# Designing a minibinder for a Maritimibacter DUF1801 protein

The target is a DUF1801 domain-containing protein from Maritimibacter.

Target sequence: MAGKAETDDMKALAQRLVAIIHAALPDATLGQKWNAPSFAVAGRDLITLNLPPKGGQVRVIFHRGAKAKDTDTGARLIDEPEGRLTWPSDQRAIACFKLGEDIDGDWLSRVCQNWVRAAALG

Starting binder sequence: SNDETFEMHMEVLILLFFNDLRQIIEEDGRAIREEGAGDGELTRRLVQEMIDHIRNLRRIFVRETRRVIARYIAANQ

The two are predicted to dock like this:
């Protein structure tokens, strides 16, 4: 489990990520899921932050909710050519942001926008 | 490492499963509460529909869990 000081650093990192995502997606609704920020577009949660109890990093989870059919064939929902996402499945992806590392805000903004666009089409 | 990837993918899958479960409870629970003290047959049918939705979510979770586990096993061959 992360200590108190690391937990505060995790929350600060999450707040910075929220600001970048919200700026990239001005039409998204910001809410809370499981004590973490979550962005909904047209009533569907598509981007949810995760603060793992062990600390060390904040995760940004790209998803399409429960009812969308998912696969693991390699036909990823978006093209992300820098290879910075990890993919539990074709329609679920994770970006990891470690404490102490600079945030690539332009990359995150593009991924968020591409995700929302792709999720709206299917 | 493969272990770290597996742990992360499972943690995320579990998180998304609980988000989906909460949504089912909120939506179907609202329908049941709006029925109120009305027709008992309609209430029983609405409860059964909620149960069916939860069973379907469980089937999806099991399938996706198997997929993540299979990838982990393959990566360690």
């Amino acid at each position: 489990m992360a200590g108190k000081a690391e937990t505060d650093d995790m929350k600060a990192l999450a707040q910075r990520l929220v600001a970048i995502i919200h700026a990239a997606l001005p039409d998204a609704t910001l809410g809370q899921k499981w004590n973490a920020p979550s962005f909904a577009v047209a009533g569907r949660d598509l981007i949810t932050l995760n603060l793992p109890p062990k600390g060390g990093q904040v995760r940004v989870i790209f998803h399409r909710g429960a009812k969308a059919k998912d696969t693991d064939t390699g036909a990823r929902l978006i093209d992300e050519p820098e290879g910075r996402l990890t993919w539990p499945s074709d329609q679920r992806a994770i970006a990891c942001f470690k404490l102490g590392e600079d945030i690539d805000g332009d990359w995150l903004s593009r991924v968020c926008q591409n995700w929302v666009r792709a999720a709206a089409l299917g | 490492s493969n272990d770290e990837t597996f742990e992360m993918h499972m943690e995320v899958l579990i998180l998304l499963f609980f988000n989906d479960l909460r949504q089912i409870i909120e939506e179907d629970g609202r329908a049941i509460r709006e029925e109120g003290a009305g027709d008992g047959e309609l209430t029983r049918r609405l409860v059964q529909e909620m149960i069916d939705h939860i069973r379907n979510l469980r089937r999806i979770f099991v399938r996706e869990t198997r997929r993540v586990i299979a990838r982990y096993i393959a990566a360690n061959q």

Every structure and effect on binding here comes from a computer prediction of the interface, not from a measurement.

## The binder's first helix

Step 1. Compare the starting design, the baseline, with a variant changing binder glutamate 11 to alanine, leucine 16 to tyrosine and arginine 22 to glutamate: which binds more tightly?

Prediction: The baseline, by far. Its Glu11 forms a salt bridge with target Arg59, Leu16 rests against target His63 and Arg92, and Arg22 lies on target Trp34. The variant cannot be placed reliably. A lost charge pair or a crowding ring could be responsible, but the effects cannot be separated.

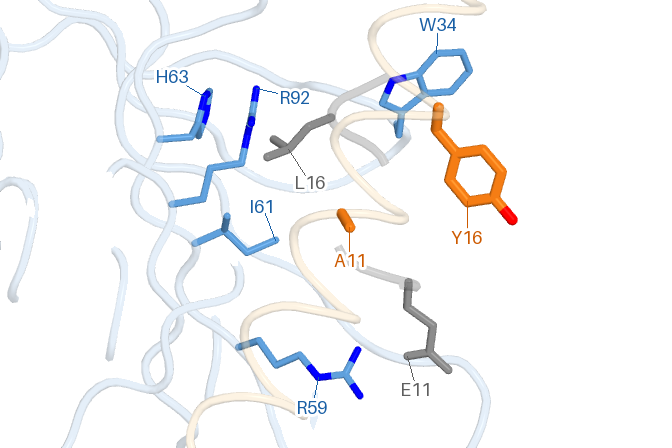
Leucine 16 to tyrosine and glutamate 11 to alanine, overlaid on the baseline pose near target Arg59, His63 and Arg92, with old side chains gray, new ones orange and target residues blue. Throughout, dashed lines are the polar contacts of just the one model drawn; the text follows the consensus of the predictions, so the two can differ.

Step 2. Does changing phenylalanine 18 to glutamate make the binder hold on more tightly?

Prediction: Seemingly not; its grip stays similar. Phe18 touches target Trp34, whereas Glu18 finds no lasting partner. Binder Asn19 now packs against that tryptophan, perhaps compensating. The baseline keeps Phe18.

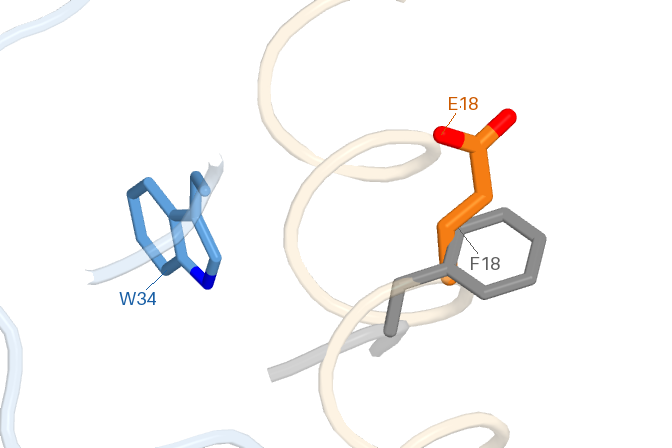
Phenylalanine 18 to glutamate beside target Trp34.

Step 3. Is the interaction likely to be reinforced by changing histidine 9 to tryptophan and valine 12 to tyrosine?

Prediction: No, likely undermined severely. His9 hydrogen-bonds to target Thr86 and touches Pro88, while Val12 sits on target Ile61 and Ile94. Two larger aromatics may overfill this area, and the variant has no dependable pose.

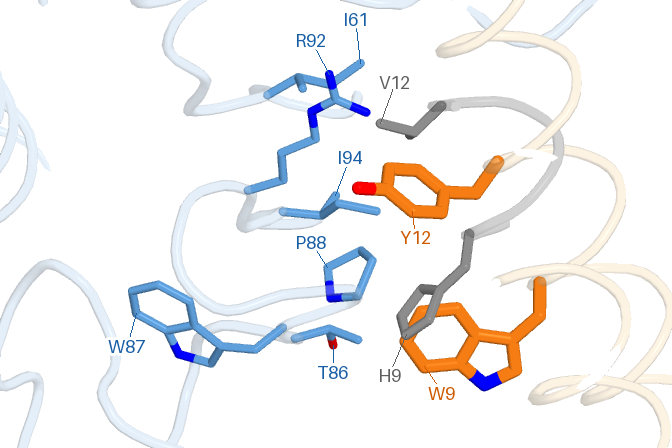
Valine 12 to tyrosine and histidine 9 to tryptophan near target Ile61, Thr86, Pro88 and Ile94.

Step 4. Which binds more tightly, the baseline or a variant changing valine 12 to methionine and aspartate 20 to tryptophan?

Prediction: The baseline, by a wide margin. Methionine lengthens the side chain facing the target's isoleucines, and tryptophan replaces an aspartate that hydrogen-bonds to the backbone of target Ala66. Either could explain why no convincing complex emerges.

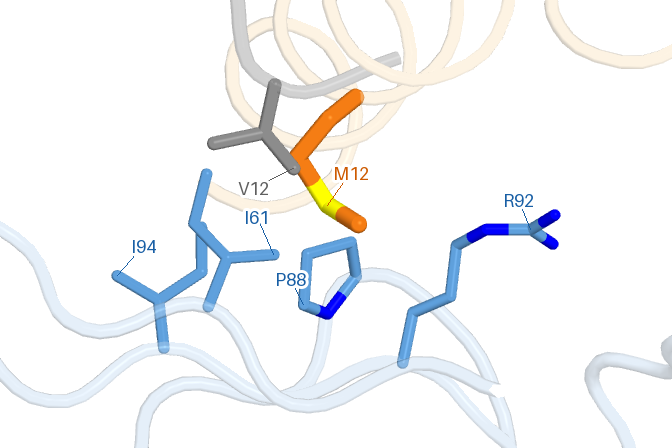
Valine 12 to methionine near target Ile61, Pro88, Arg92 and Ile94.

## The second helix and the target's loops

Step 5. Does changing valine 68 to leucine tighten the binder's hold?

Prediction: Seemingly not; its grip loosens. Val68 only grazes target Pro88, and with leucine the binder's placement becomes uncertain. So light a contact does not explain the loss.

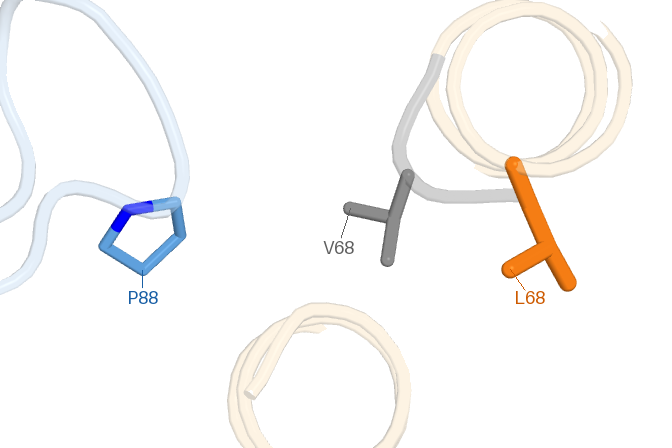
Valine 68 to leucine, overlaid on the baseline pose beside target Pro88.

Step 6. Is changing isoleucine 60 to methionine likely to reinforce the interaction?

Prediction: No, likely undermined. Ile60 just brushes target Ala66, and the variant yields no trustworthy pose. A flexible methionine might support the binder's own packing less well, though the contacts do not show a cause.

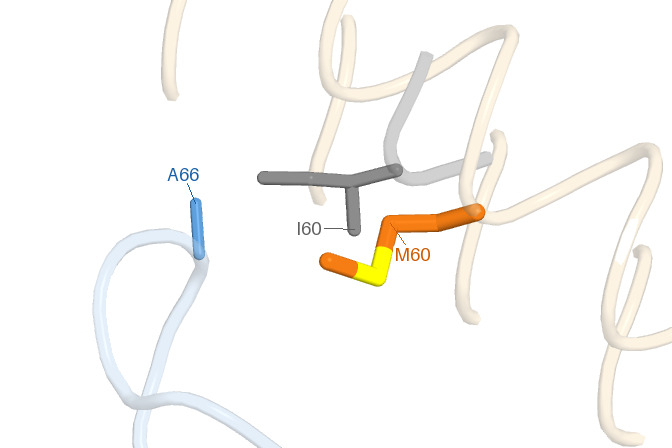
Isoleucine 60 to methionine, overlaid on the baseline pose beside target Ala66.

## Contacts along both helices

Step 7. Compare the baseline with a variant changing asparagine 19 to alanine: which binds more tightly?

Prediction: The baseline does. Asn19 touches target Lys33 and hydrogen-bonds to Trp34. Alanine's methyl group cannot make that bond, which plausibly accounts for the variant's uncertain placement.

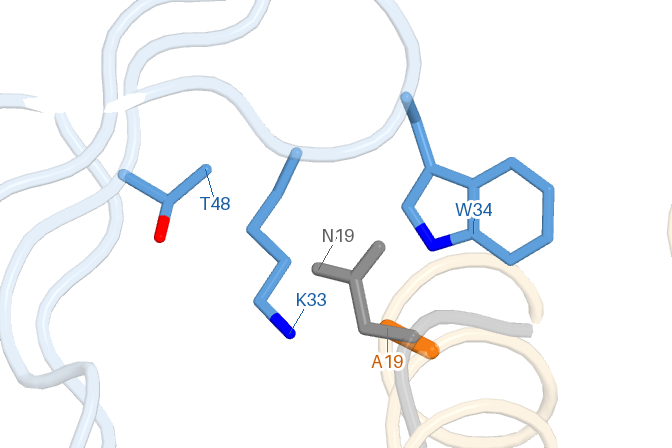
Asparagine 19 to alanine near target Lys33, Trp34 and Thr48.

Step 8. Does the binder hold on more tightly after changing valine 12 to proline, leucine 16 to valine and glutamate 64 to aspartate?

Prediction: Seemingly yes. Pro12 still packs against target Ile61 and Ile94, while Val16 keeps His63 but loses Arg92. The shorter Asp64 gives up a salt bridge with target Arg92, escapes the like charge of Asp70 and hydrogen-bonds to Ser89.

The binder also shifts, bringing its Leu13 onto target Pro88 and its Gln23 onto Ala66, while its Arg71 loses a salt bridge with target Asp72. No single substitution can be credited, and all three enter the baseline.

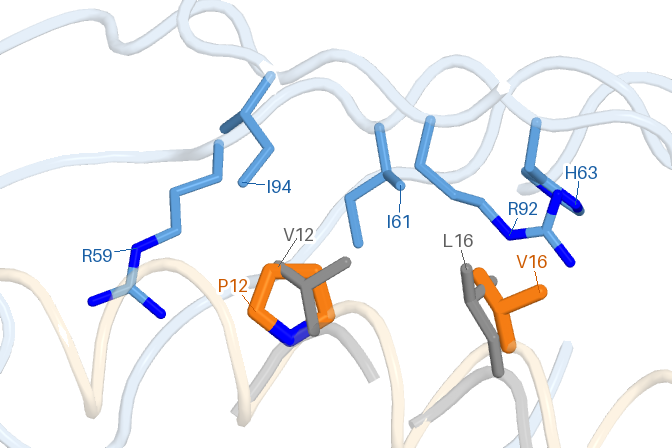
Leucine 16 to valine and valine 12 to proline near target Ile61, His63, Arg92 and Ile94.

Step 9. Is the interaction likely to be reinforced by changing valine 16 to leucine, histidine 53 to glutamine and arginine 67 to asparagine?

Prediction: No, likely undermined badly. In the baseline, Val16 touches target His63, His53 lies against target Lys67, and Arg67 pairs with target Asp72. Neutral asparagine cannot keep that salt bridge, but without a reliable pose the cause stays open.

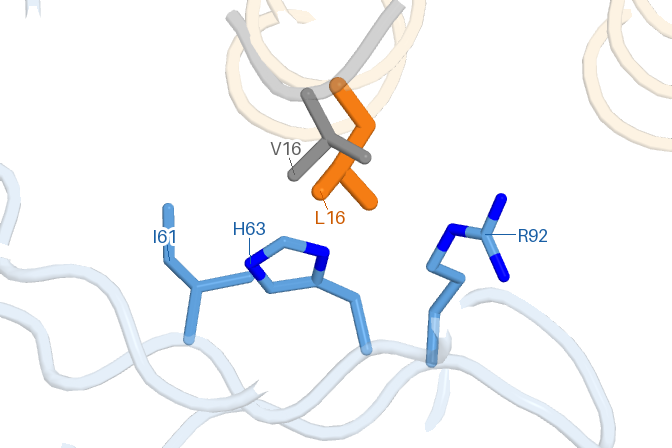
Valine 16 to leucine, overlaid on the baseline pose near target Ile61, His63 and Arg92.

Step 10. Which binds more tightly, the baseline or a variant changing asparagine 19 to arginine?

Prediction: The variant does. Asn19 reaches only target Lys33 and Trp34. Arg19 lies along Trp34 and Thr48, hydrogen-bonds to Ser38 and the Lys33 backbone, and forms a salt bridge with Asp45. Its length and branched, charged tip appear to suit this polar patch.

Binder Glu26 also pairs with target Lys33, although binder Leu15 and Phe18 leave Trp34. Arg19 joins the baseline.

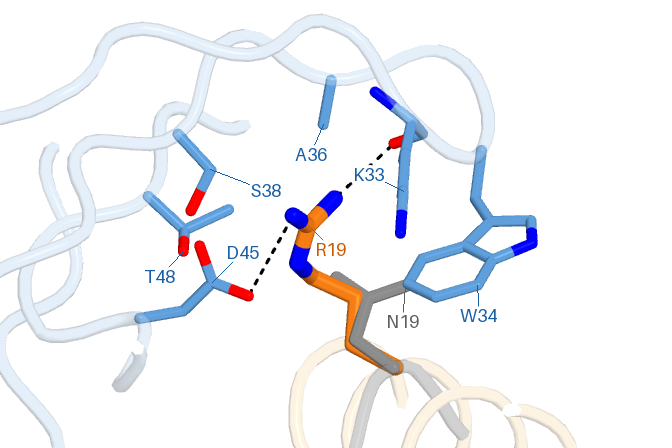
Asparagine 19 to arginine among target Lys33, Trp34, Ser38, Asp45 and Thr48.

Step 11. Does changing proline 12 to valine give a tighter hold?

Prediction: Seemingly not; its grip loosens greatly. Pro12 rests on target Ile61 and Ile94, and the variant has no credible pose. Valine touched the same pair in the starting design, so these contacts do not explain the drop. The surrounding binder residues, now including Val16, may matter.

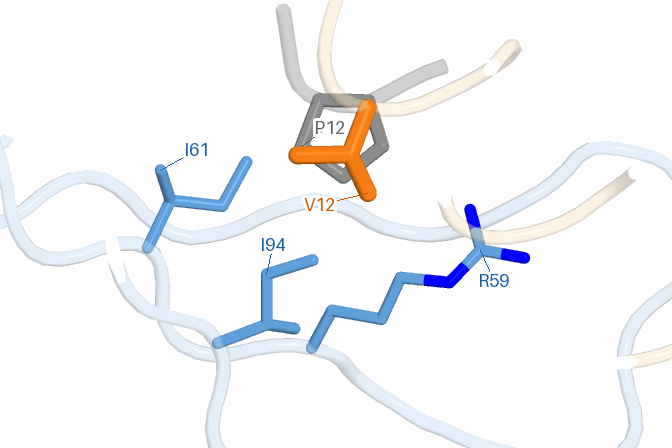
Proline 12 to valine near target Arg59, Ile61 and Ile94.

Step 12. Is changing aspartate 20 to asparagine, aspartate 28 to serine and arginine 71 to glutamine likely to reinforce the interaction?

Prediction: No, likely undermined heavily. Asp20 hydrogen-bonds to the target's Ala66 backbone, Asp28 pairs with target Lys67, and Arg71 hydrogen-bonds to the backbone of target Trp87 and Pro88. All three lose their charge together, perhaps releasing the target's loops, and the model cannot settle on a complex.

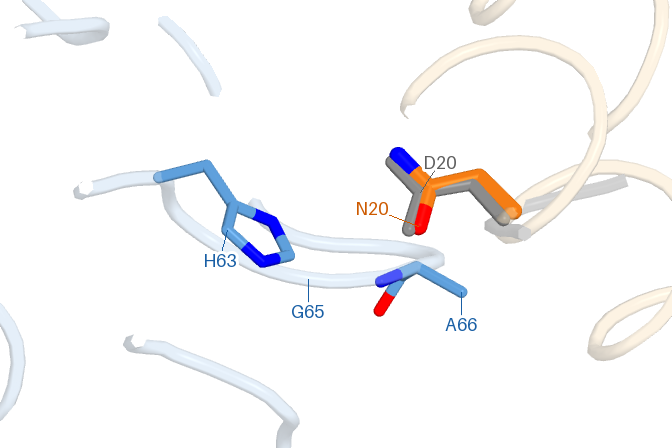
Aspartate 20 to asparagine, overlaid on the baseline pose near target His63, Gly65 and Ala66.

## The first helix and its flanking contacts

Step 13. Compare the baseline with a variant changing arginine 19 to lysine: which binds more tightly?

Prediction: The baseline, by far. Lysine keeps the positive charge, yet the variant's pose is unreliable. Its single amino group probably cannot span target Ser38, Asp45 and the Lys33 backbone as arginine's broad guanidinium group does.

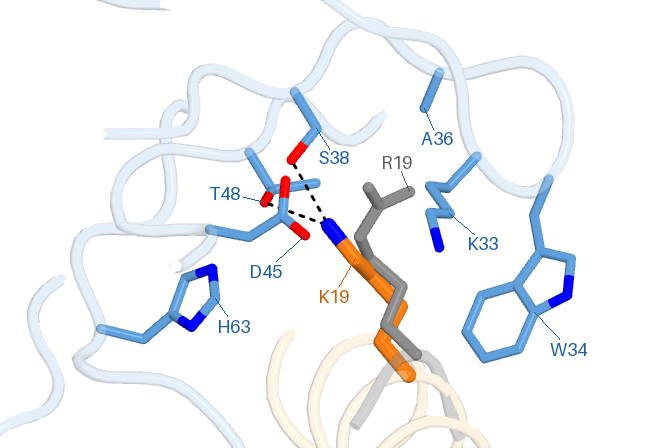
Arginine 19 to lysine among target Lys33, Trp34, Ser38, Asp45 and Thr48.

Step 14. Does the binder hold on more tightly after changing valine 16 to leucine and glycine 29 to leucine?

Prediction: Seemingly yes. Where Val16 touches only target His63, the longer Leu16 also reaches Ile61 and Arg92, and binder His9 gains a hydrogen bond to target Thr86. Position 29 has no lasting target contact either way, though replacing glycine may steady the helix.

The same substitution at 16 was part of the poor variant in step 9, so its company seems to matter, and neither leucine can be credited alone. Both enter the baseline.

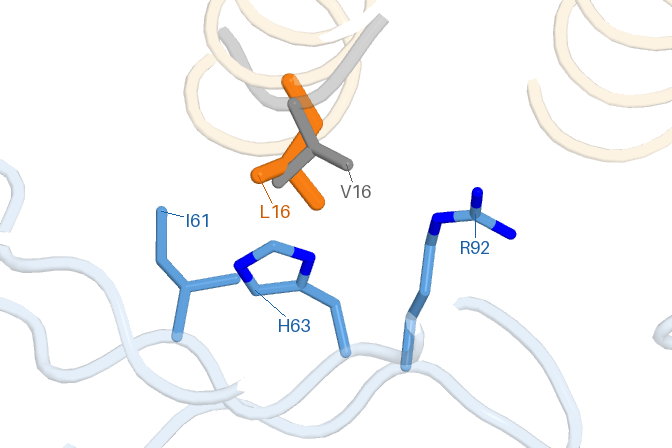
Valine 16 to leucine near target Ile61, His63 and Arg92.

Step 15. Is the interaction likely to be reinforced by changing aspartate 20 to asparagine?

Prediction: No, likely undermined. Both side chains touch target Ala66, so the local contact does not explain it. Farther away, binder Met8 leaves target Thr86 and Cys96, and His9 loses its hydrogen bond to Thr86. A new bond from binder Arg67 to the target's Pro88 backbone apparently does not compensate.

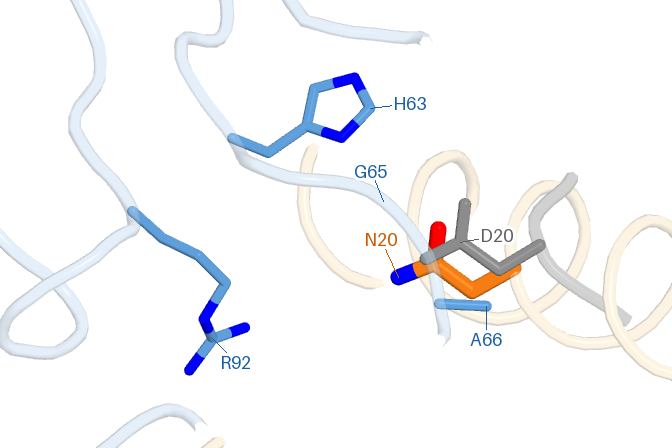
Aspartate 20 to asparagine near target His63, Gly65, Ala66 and Arg92.

Step 16. Which binds more tightly, the baseline or a variant changing arginine 19 to asparagine, aspartate 28 to serine and arginine 71 to histidine?

Prediction: The baseline, by a large margin. Of Arg19's target partners, Asn19 retains only Trp34. Ser28 loses the salt bridge to target Lys67, and His71 loses the bonds to the target's Trp87 and Pro88 backbone. Each shorter side chain seems to fall short of its partners, though their shares of the loss are unknown.

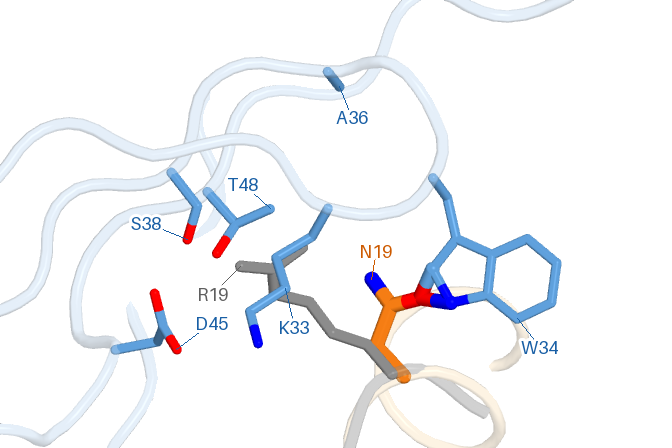
Arginine 19 to asparagine near target Lys33, Trp34, Ser38, Asp45 and Thr48.

Step 17. Does changing proline 12 to valine give this baseline a tighter hold?

Prediction: Seemingly yes. Val12 covers target Ile61 and Ile94 as proline does. Binder Met8 trades target Thr86 for Arg59 and Ile94, and binder His9 reaches target Trp87. Valine also restores a backbone hydrogen-bond donor that proline lacks, which may help the helix.

This substitution fared very poorly in step 11, and only Leu16 and Leu29 distinguish the two baselines. Its predicted value therefore depends on the rest of the binder. Val12 is kept.

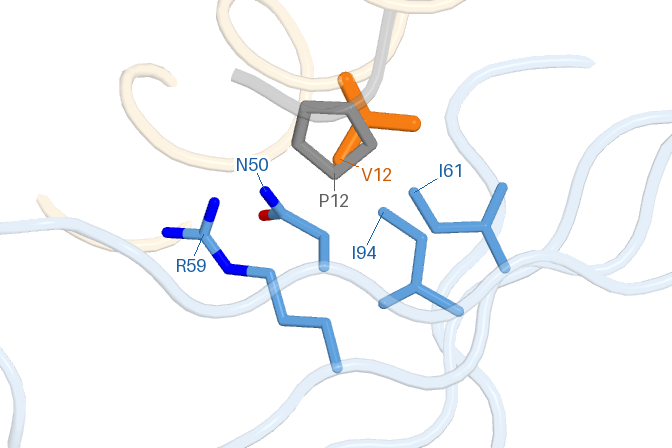
Proline 12 to valine near target Asn50, Arg59, Ile61 and Ile94.

## The whole interface

The best design comes from step 17 and is predicted to bind far better than the start, with a confidently modelled interface. Positions 12 and 16 are back to their original residues, leaving three net substitutions: asparagine 19 to arginine, glycine 29 to leucine and glutamate 64 to aspartate.

Final binder sequence: SNDETFEMHMEVLILLFFRDLRQIIEEDLRAIREEGAGDGELTRRLVQEMIDHIRNLRRIFVRDTRRVIARYIAANQ

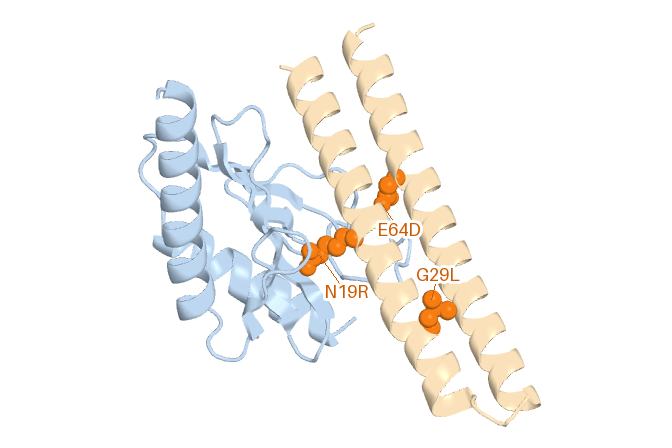
The final complex, with the target pale blue, the binder pale orange and side chains that differ from the start as orange spheres.

The predictions favor a hydrophobic strip on the binder's first helix, with Met8, Val12 and Leu16 covering target Ile61, Ile94, Cys96 and His63. Position 12 suits a compact side chain, with valine preferred once Leu16 and Leu29 are present. Position 19 calls specifically for arginine, which links target Trp34, Ser38 and Asp45.

Around this strip, the favored design places acidic Glu11, Glu26 and Asp28 opposite target Arg59, Lys33 and Lys67, with His9 at target Thr86 and Asp20 at Ala66. On its second helix, Asp64 meets target Ser89 and Arg92, Arg67 meets Asp72, and Arg71 holds the backbone of Trp87 and Pro88.

The predictions argue against alanine or lysine at binder position 19, asparagine at 20, methionine at 60 and leucine at 68. Bulkier residues at 9, 12, 16 and 20, and removal of charges at the rim, also look unfavorable, though these were tried only in combinations.